# Designing an antibody Fv against a Microbacteriaceae transcription initiation protein

The target is a transcription initiation protein from Microbacteriaceae, or possibly one domain of it.

Target sequence: MTHYLISFPSEAMVLSEEDFAIVVDTSHDVVREMRDAGVLVFAGGIDEGTPPVRVGADNAVSTGTYPQTVGLTGGFTVIDVATREEAVQWAARVAAGCRCTQELRAFHPDDLSRP

Its site comprises a loop from Met13 to Ser16, an acid-rich helical stretch from Glu17 to Glu33, and a patch where helical Arg93, Ala96 and Gly97 lead to Arg99 in a loop.

The binder is an antibody Fv with a heavy chain (HC) and a light chain (LC), each numbered sequentially. Residues without a chain label belong to the target.

Starting design: VH: EVQLVQSGAEVKKPGASVKVSCKASGYTFTDHNMYWVRQAPGQGLEWIGEISPKKGGTNFNEKFKSRATLTVDTSTSTAYLELSSLRSEDTAVYYCARGLYLDYWGQGTLVTVSS VL: DIQMTQSPSSLSASVGDRVTITCKASQNINKYLAWFQQKPGKAPKGLIRSATTLLSGVPSRFSGSGSGTDFTLTISSLQPEDFATYYCQQLFAFSFTFGQGTKVEIK

Predicted structure:
């Protein structure tokens, strides 16, 4: 079993406000499908109304992101499945539900991260 | 009273291009995506693509992606479909429609491709 | 692409008849199916969205049912203005697809 990250940046979604409201419903239905199938670890959208911050080891807080992560926006889904082929199938369902092509990444196996 | 009024019928030869217009009224043009659908004589409906007037982003049926161009002119609230390298099988009525649910349709534009 | 298959391709019916049209999707589309009516020489008109939700201004004799892959449009008592071609359409997947249509004729 491997955790996979399914994600898209907000700029990849080309929806009007009315169409977006519909796609919220379709994406939630896909999240429920993943939950019912027992593969969902987490799903959520980045709250872009809350500016990101960098936090140092001394609790110092500064505004902004690393330059490389300015575009770390949009939606994120983590699943736990047996094979990469299964992960691709779920990513395709998420792409349909979000009306947006998804990026798929695998996490390294780590027994401490497993429920 | 949402209205979508399309340009008049066109007769074209194979290899030519056609540009169909769709003038919108009765709503804020930039609030809704515009969709394009065609119907060959005696046949069913086929989705061509969509455009966001606010963001300019487009999505296409893969069948048309290499030959179709979608544009908008927000100053006149008008959407355009251009289809190039026309063939006889492109003979159809071309419709614009508003919103993901295709709630409002233009009257259709007959494009006839014959040698 | 998700293929949508309607049955029957055509039917003949009388005023007052109960008419049932089916639509099958090649994949699970949840509830994201719409039904359209089209009369000759006219643009399609929406009837039902989300499989079961009747659009405003559509007569209550129209109803939709189903989810997943199997969907049904029912006209409980056919009226003269209901003779038309009916299409289902999935809007779950990125690339919209329509059923091939069902022509309802007077007989």
């Amino acid at each position: 079993m491997t955790h996979y990250l399914i994600s898209f940046p907000s700029e990849a979604m080309v929806l009007s406000e009315e169409d977006f409201a519909i796609v919220v419903d379709t994406s939630h239905d896909v999240v429920r499908e993943m939950r019912d199938a027992g593969v969902l670890v987490f799903a959520g959208g980045i709250d872009e109304g809350t500016p990101p911050v960098r936090v140092g080891a001394d609790n110092a807080v500064s505004t902004g992101t690393y330059p490389q992560t300015v575009g770390l926006t949009g939606g994120f889904t983590v699943i736990d499945v047996a094979t990469r082929e299964e992960a691709v199938q779920w990513a395709a369902r998420v792409a349909a539900g979000c009306r947006c092509t998804q990026e798929l990444r695998a996490f390294h196996p780590d027994d401490l991260s497993r429920p | 009273e949402v209205q979508l009024v399309q340009s008049g019928a066109e007769v074209k030869k194979p290899g030519a291009s056609v540009k169909v217009s769709c003038k919108a009224s009765g709503y804020t043009f930039t609030d809704h995506n515009m969709y394009w659908v065609r119907q060959a004589p005696g046949q069913g409906l086929e989705w061509i693509g969509e455009i966001s007037p606010k963001k300019g982003g487009t999505n296409f049926n893969e069948k048309f992606k290499s030959r179709a161009t979608l544009t908008v002119d927000t100053s006149t609230s008008t959407a355009y479909l251009e289809l190039s390298s026309l063939r006889s099988e492109d003979t159809a009525v071309y419709y614009c429609a508003r919103g993901l649910y295709l709630d409002y349709w233009g009257q259709g534009t007959l494009v006839t491709v014959s040698s | 692409d998700i293929q949508m298959t309607q049955s029957p391709s055509s039917l003949s019916a009388s005023v007052g008849d109960r008419v049932t049209i089916t639509c099958k999707a090649s994949q699970n589309i949840n509830k994201y199916l719409a039904w359209f009516q089209q009369k000759p020489g006219k643009a399609p008109k929406g009837l039902i969205r989300s499989a079961t939700t009747l659009l405003s201004g559509v007569p209550s004799r129209f109803s939709g049912s189903g989810s997943g892959t199997d969907f049904t449009l029912t006209i409980s008592s056919l009226q003269p203005e209901d003779f038309a071609t009916y299409y289902c359409q999935q809007l779950f997947a990125f690339s919209f697809t329509f059923g091939q249509g069902t022509k309802v004729e007077i007989k």

Nothing here is measured in a lab: the structures are predicted, and every effect is judged from those predictions. Each variant is built from, and compared with, the best design so far, called the parent.

## 1. HC p.Glu50Ile with LC p.Phe92Leu and p.Phe94Tyr

HC Glu50 forms a salt bridge with Arg99. LC Phe92 rests on Val30, Arg93, Ala96 and Gly97, while LC Phe94 lies against Arg99 and hydrogen-bonds to it through its backbone.

The modelled interface deteriorates sharply, leaving no reliable placement of the Fv. Isoleucine cannot form a salt bridge and leucine covers less surface than phenylalanine, but the three effects cannot be separated.

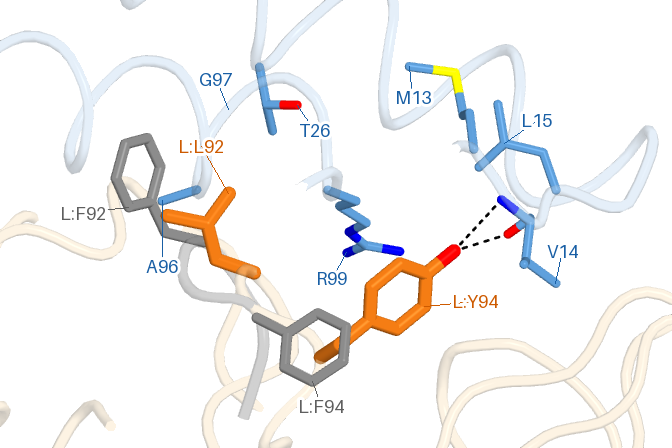
LC p.Phe92Leu and p.Phe94Tyr near Ala96, Gly97 and Arg99, with old side chains gray, new ones orange and target residues blue. Each close-up shows one of several predicted models, with close polar atoms joined by dashes; a bond that most other predictions lack is treated as absent in the text.

## 2. HC p.Gly57Arg

HC Gly57, in CDR-H2, only grazes Val14.

The mutation is predicted to weaken binding, and the pose becomes uncertain. Arginine may be too bulky here, or the loop may need glycine's flexibility.

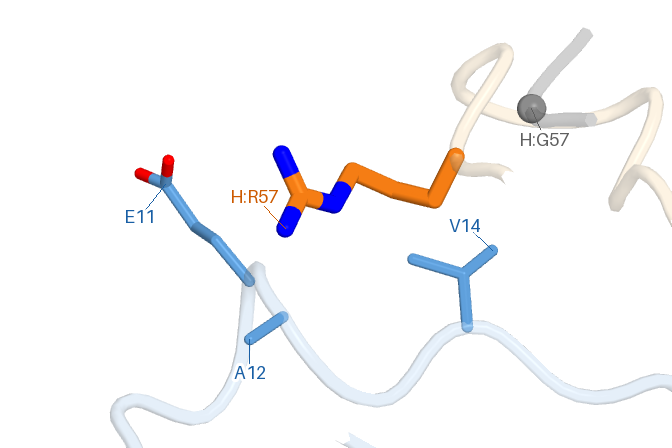
HC p.Gly57Arg with Glu11, Ala12 and Val14.

## 3. LC p.Leu55Glu

LC Leu55, in CDR-L2, has no persistent contact with the target.

This variant comes out ahead in the prediction and becomes the parent. The glutamate makes no lasting contact either. Elsewhere, HC Asn33 adds a hydrogen bond to Ser16, and HC Asp31 makes a backbone-to-backbone bond with Glu18, despite their like charges. LC Phe92 loses Gly97. Any benefit appears to be indirect.

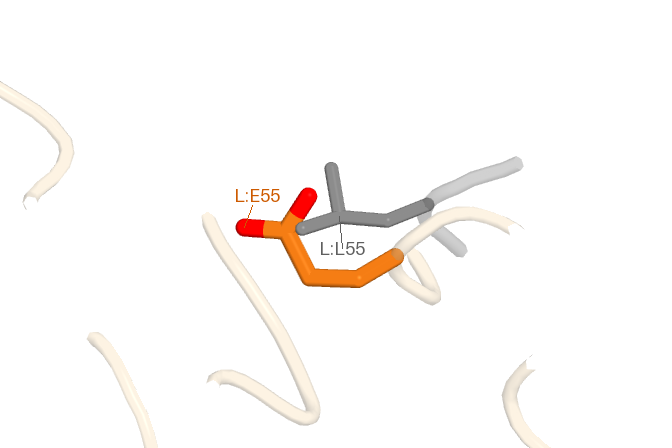
LC p.Leu55Glu, with no target residue near enough to draw.

## 4. HC p.Ser52Arg

HC Ser52, in CDR-H2, hydrogen-bonds to Ser16.

Predicted binding is weaker. The arginine lies against Val14 and Ser16 without replacing that bond. Although some contacts form elsewhere, HC Asp31 loses its bond to Glu18 and HC Asn33 its bond to the Val14 backbone. In this parent, the longer side chain seems to unsettle neighboring CDR-H1.

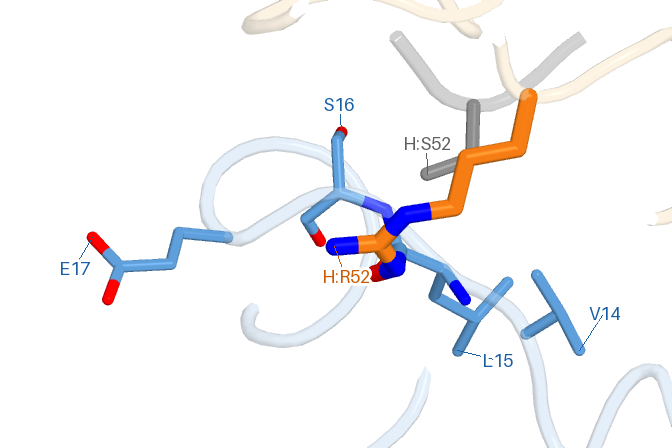
HC p.Ser52Arg beside the target stretch from Val14 to Glu17.

## 5. HC p.Asn33Arg, p.Tyr35Arg and p.Lys54Glu

HC Asn33 hydrogen-bonds to Val14 and Ser16 and sits against Asp19. HC Tyr35 hydrogen-bonds to Asp19, and HC Lys54 brushes Ser16 and Glu17.

The combination is computed to be strongly unfavorable, with no dependable pose. Arginines might seem suited to an acidic surface, but two could crowd a closely fitted hydrogen-bond network. No single mutation can be blamed.

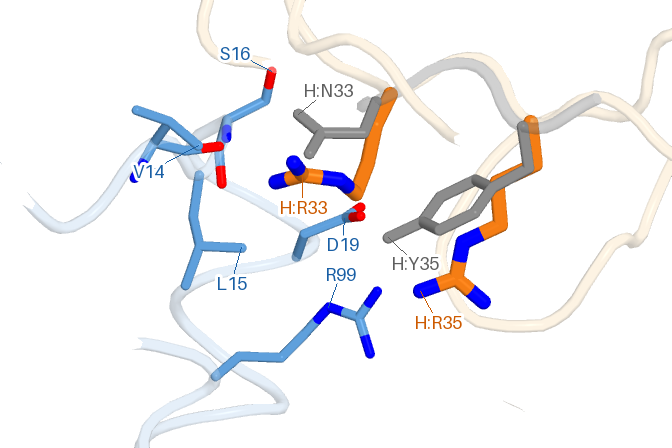
HC p.Asn33Arg and p.Tyr35Arg laid onto the parent's pose, near Val14, Ser16, Asp19 and Arg99.

## 6. LC p.Phe92Ala

LC Phe92, in CDR-L3, covers Val30, Arg93 and Ala96.

The variant falls far behind in the prediction, and the Fv finds no convincing position. As the only mutation, this points to the ring as an anchor: a methyl group probably cannot bury enough of this largely nonpolar patch.

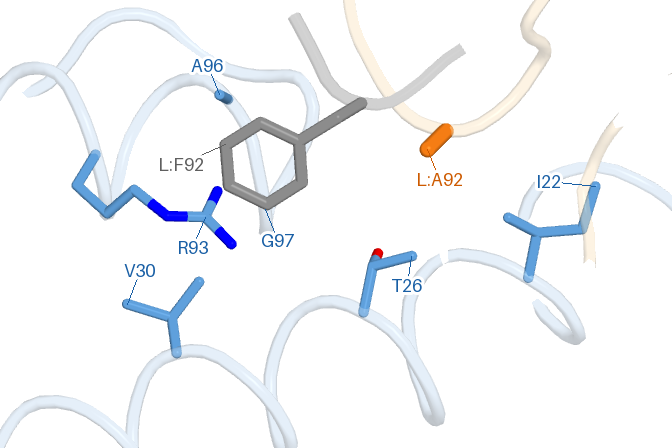
LC p.Phe92Ala facing Val30, Arg93, Ala96 and Gly97.

## 7. HC p.His32Tyr

HC His32, in CDR-H1, leans on Glu18.

The modelled interface improves, and the mutation is carried forward. Tyrosine keeps the Glu18 contact, and the adjacent HC Asn33 gains a backbone hydrogen bond to Asp19. The larger ring may seat the loop better against the start of the helix.

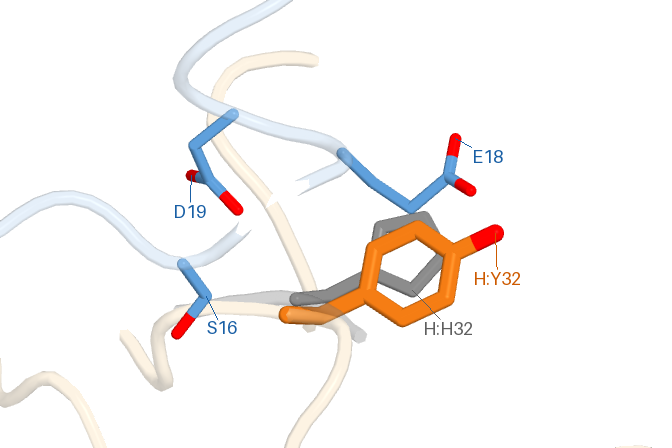
HC p.His32Tyr with Ser16, Glu18 and Asp19.

## 8. LC p.Lys31Asn

LC Lys31, in CDR-L1, has only a glancing contact with Asp29.

Predicted binding is much weaker. The asparagine makes no stable contact, while LC Gln27, LC Asn28 and LC Asn30 gain hydrogen bonds to Arg93, Glu33 and Asp29, respectively. These contacts do not explain the drop. Possibly lysine's positive charge attracts the acidic helix from a distance.

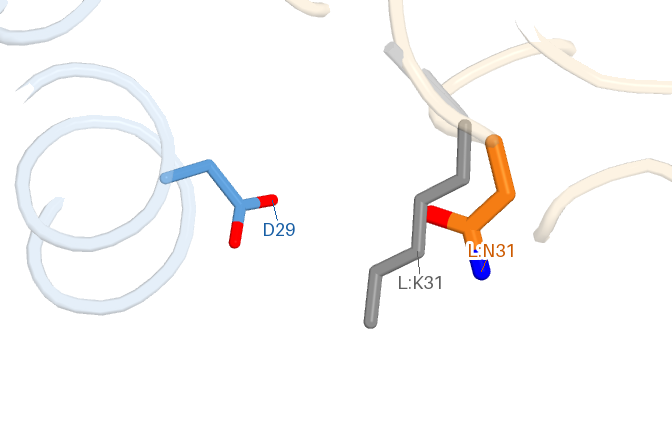
LC p.Lys31Asn near Asp29.

## 9. LC p.Asn28Arg

LC Asn28, in CDR-L1, touches Arg93 and hydrogen-bonds to it through its backbone.

Predicted binding is essentially unchanged, so the parent stays. The arginine keeps the backbone bond and forms a salt bridge with Glu33, but also brings positive charge close to Arg93, and LC Asn30 loses contact with Asp29. The gains and costs plausibly cancel.

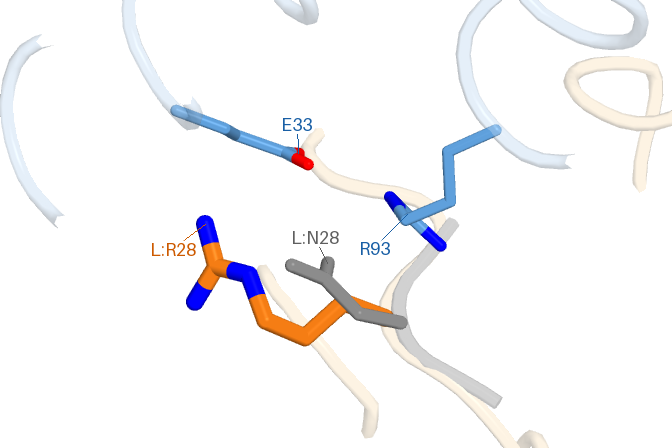
LC p.Asn28Arg with Glu33 and Arg93.

## 10. LC p.Tyr32Ser

LC Tyr32, in CDR-L1, lies on Thr26 and Asp29, hydrogen-bonding to Asp29 and the Asp25 backbone.

The variant comes out about level in the prediction and is not kept. Serine only just reaches Thr26, so several contacts vanish at no evident cost. Perhaps these polar groups are equally well satisfied by water. A well-connected residue need not be essential.

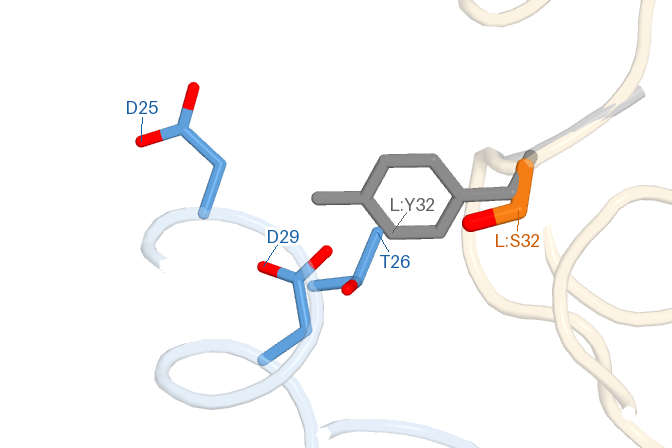
LC p.Tyr32Ser opposite Asp25, Thr26 and Asp29.

## 11. HC p.Leu100Tyr

HC Leu100, in CDR-H3, fits against Asp19, Ile22 and Arg99, and its backbone hydrogen-bonds to Asp19.

The change is computed to be unfavorable. Tyrosine contacts Glu18 and Ile22 and hydrogen-bonds to Arg99, but the pose shifts. The backbone bond to Asp19 goes, as do CDR-H1 bonds to Val14 and Glu18, and HC Glu50 approaches the like-charged Asp19. The ring is probably too large for this central position.

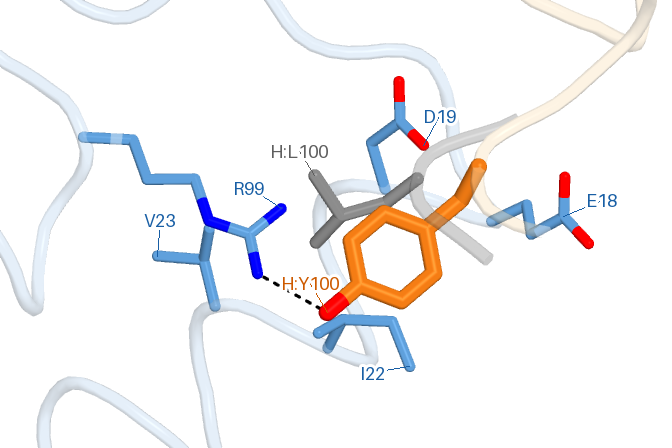
HC p.Leu100Tyr among Glu18, Asp19, Ile22, Val23 and Arg99.

## 12. HC p.Tyr35Val and p.Pro53Ile with LC p.Phe92Tyr

HC Tyr35 bonds to Asp19, HC Pro53 skims Ser16, and LC Phe92 covers the patch from Val30 to Gly97 formed by the two helices.

Together, the mutations are predicted to weaken binding greatly. Neither new HC residue holds a contact, and neighboring bonds to Val14 and Ser16 disappear. LC Tyr92 hydrogen-bonds to Glu33 and Arg93 but leaves Val30, Ala96 and Gly97. Its hydroxyl may draw the ring off the nonpolar patch, though the HC losses could matter as much.

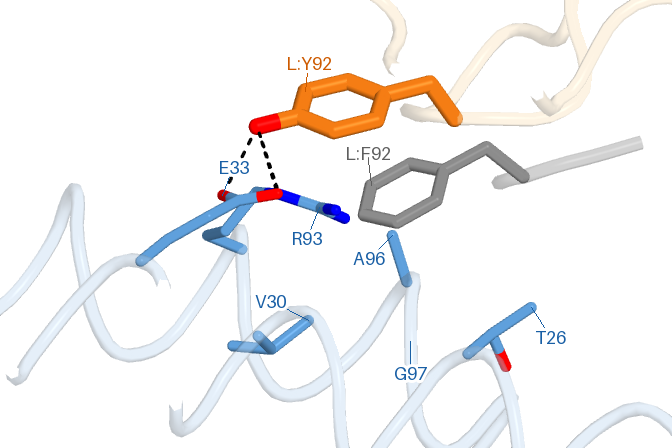
LC p.Phe92Tyr with Val30, Glu33, Arg93 and Ala96.

## 13. HC p.Glu50Trp

HC Glu50, in CDR-H2, pairs with the positive charge of Arg99.

The modelled interface deteriorates markedly. Tryptophan settles against Val14 and Leu15, and the salt bridge is gone. Arg99 also loses its contact with LC Phe96 and its bond to the LC Phe94 backbone, bonding instead to the backbones of LC Leu91 and LC Phe92. Glutamate thus appears to position Arg99, a job that added nonpolar contact cannot do.

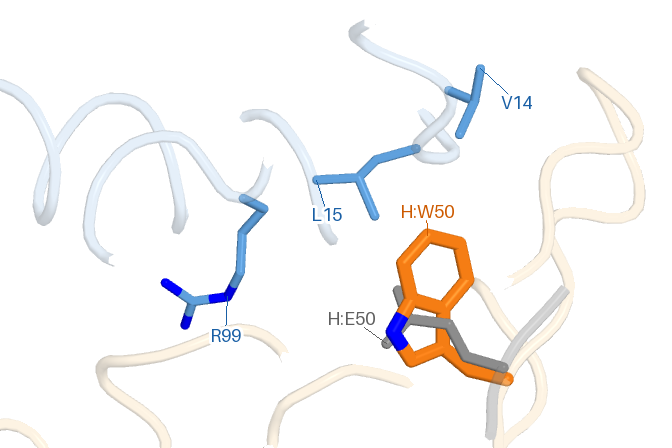
HC p.Glu50Trp near Val14, Leu15 and Arg99.

## 14. LC p.Phe96Tyr

LC Phe96, in CDR-L3, sits against Arg99.

This variant lands far behind in the prediction. Tyrosine still touches Arg99, but that arginine loses both the HC Glu50 salt bridge and the LC Phe94 backbone bond, and again bonds to the LC Leu91 backbone. HC Glu50 ends up near Asp19. One extra hydroxyl seems enough to reorganize this pocket.

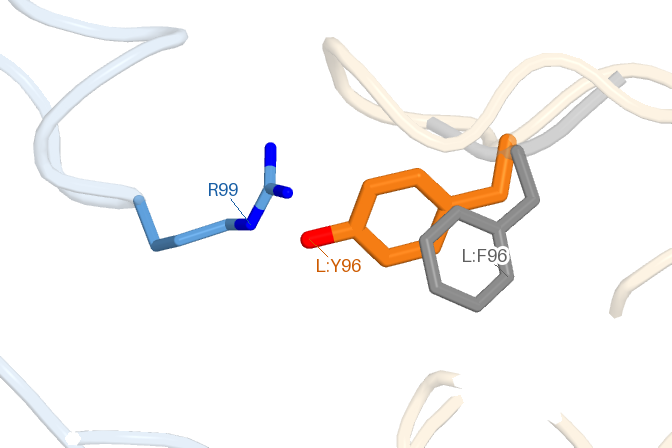
LC p.Phe96Tyr against Arg99.

## 15. HC p.Thr30Leu and p.Tyr35Arg with LC p.Phe92Tyr

HC Thr30 lightly touches Ser16, HC Tyr35 bonds to Asp19, and LC Phe92 lies over Val30, Arg93, Ala96 and Gly97.

Predicted binding is far weaker. HC Leu30 has no regular partner. HC Arg35 forms a salt bridge with Asp19 but sits near the like-charged Arg99, while LC Tyr92 bonds to Arg93 and Arg99 and leaves Val30. The pose shifts, and HC Asp31 and HC Tyr32 lose Glu18. Repulsion at Arg99 is one possible cause among several.

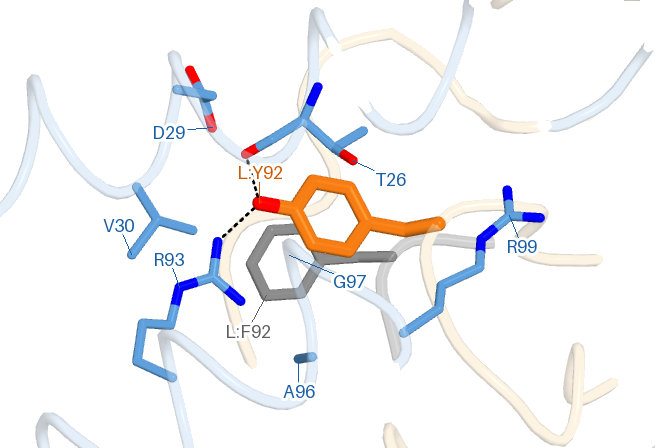
LC p.Phe92Tyr with Thr26, Val30, Arg93, Ala96 and Arg99.

## 16. HC p.Ser52Arg with LC p.Ala93Tyr and p.Ser95Thr

HC Ser52 hydrogen-bonds to Ser16. In CDR-L3, the LC Ala93 backbone bonds to Arg99, while LC Ser95 has no consistent contact.

The set is predicted to strengthen binding, and all three mutations enter the parent. HC Arg52 bonds to the Met13 backbone and runs along Val14, Leu15 and Ser16. LC Tyr93 bonds to Arg93 and rests on Ala96, while LC Thr95 stays uninvolved. The backbones of HC Tyr32 and HC Asn33 gain bonds to Ser16, though HC Leu100 loses Arg99.

HC p.Ser52Arg alone came out behind in variant 4, before HC Tyr32 was present. Either its new surroundings suit it, or the LC mutations outweigh its cost.

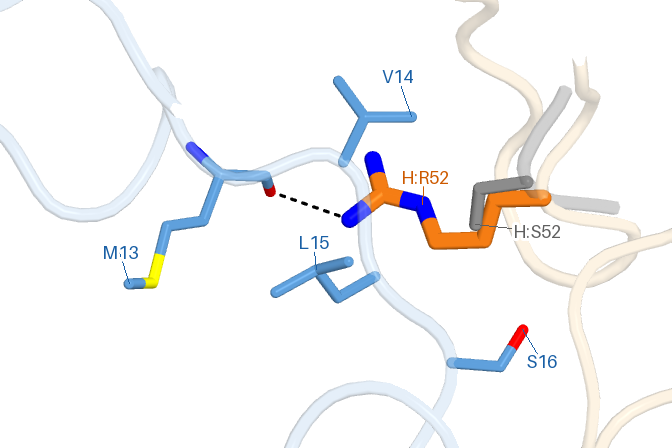
HC p.Ser52Arg along Met13, Val14, Leu15 and Ser16.

## 17. HC p.Tyr35Gly with LC p.Phe92Leu and p.Phe96Trp

HC Tyr35 bonds to Asp19, LC Phe92 contacts Val30, Arg93 and Ala96, and LC Phe96 flanks Arg99.

The result is computed to be highly unfavorable. HC Gly35 no longer reaches Asp19, and LC Leu92 retains only Ala96. LC Trp96 still touches Arg99, but the LC Phe94 backbone bond to it is lost. Three parts of the interface change at once, and each may contribute.

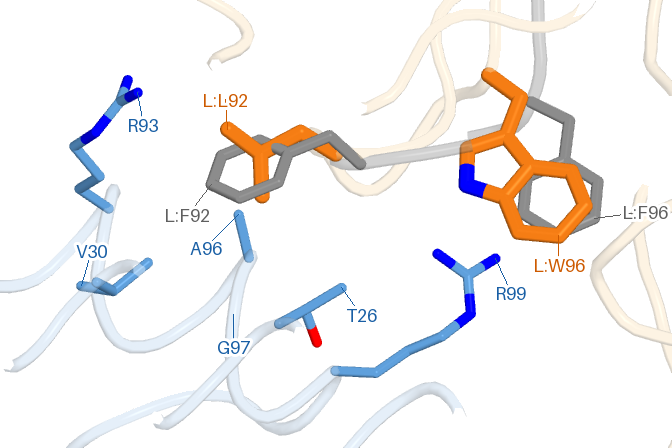
LC p.Phe92Leu and p.Phe96Trp with Val30, Arg93, Ala96 and Arg99.

## What this target asks of a binder

The best design is variant 16, carrying HC p.His32Tyr and p.Ser52Arg with LC p.Leu55Glu, p.Ala93Tyr and p.Ser95Thr. It comes out far ahead of the start in the prediction, although confidence in its modelled interface is only moderate.

Final design: VH: EVQLVQSGAEVKKPGASVKVSCKASGYTFTDYNMYWVRQAPGQGLEWIGEIRPKKGGTNFNEKFKSRATLTVDTSTSTAYLELSSLRSEDTAVYYCARGLYLDYWGQGTLVTVSS VL: DIQMTQSPSSLSASVGDRVTITCKASQNINKYLAWFQQKPGKAPKGLIRSATTLESGVPSRFSGSGSGTDFTLTISSLQPEDFATYYCQQLFYFTFTFGQGTKVEIK

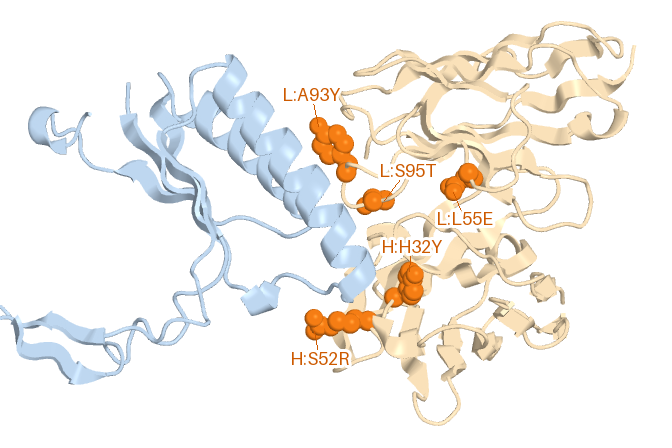
The final complex, with the target pale blue, the binder pale orange and side chains that differ from the start as orange spheres.

Around Arg99, the predictions favor glutamate at HC 50 for the salt bridge, phenylalanine at LC 96, and an intact backbone bond from LC 94. Over Val30, Arg93 and Ala96, they favor phenylalanine at LC 92.

From Val14 to Ile22, they favor tyrosine at HC 32 against Glu18 and a compact leucine at HC 100. HC Asn33 and HC Tyr35 supply hydrogen bonds that seem worth keeping, although neither is tested alone. The same caution applies to HC Arg52 and LC Tyr93, which come out ahead only as part of a set.

At the edges, the predictions prefer lysine at LC 31, glycine at HC 57 and glutamate at LC 55, despite little or no direct contact. They tolerate arginine at LC 28 and serine at LC 32. They argue against shrinking the ring at LC 92, adding bulk at HC 100, or disturbing the Arg99 pocket, even when the replacement makes new contacts of its own.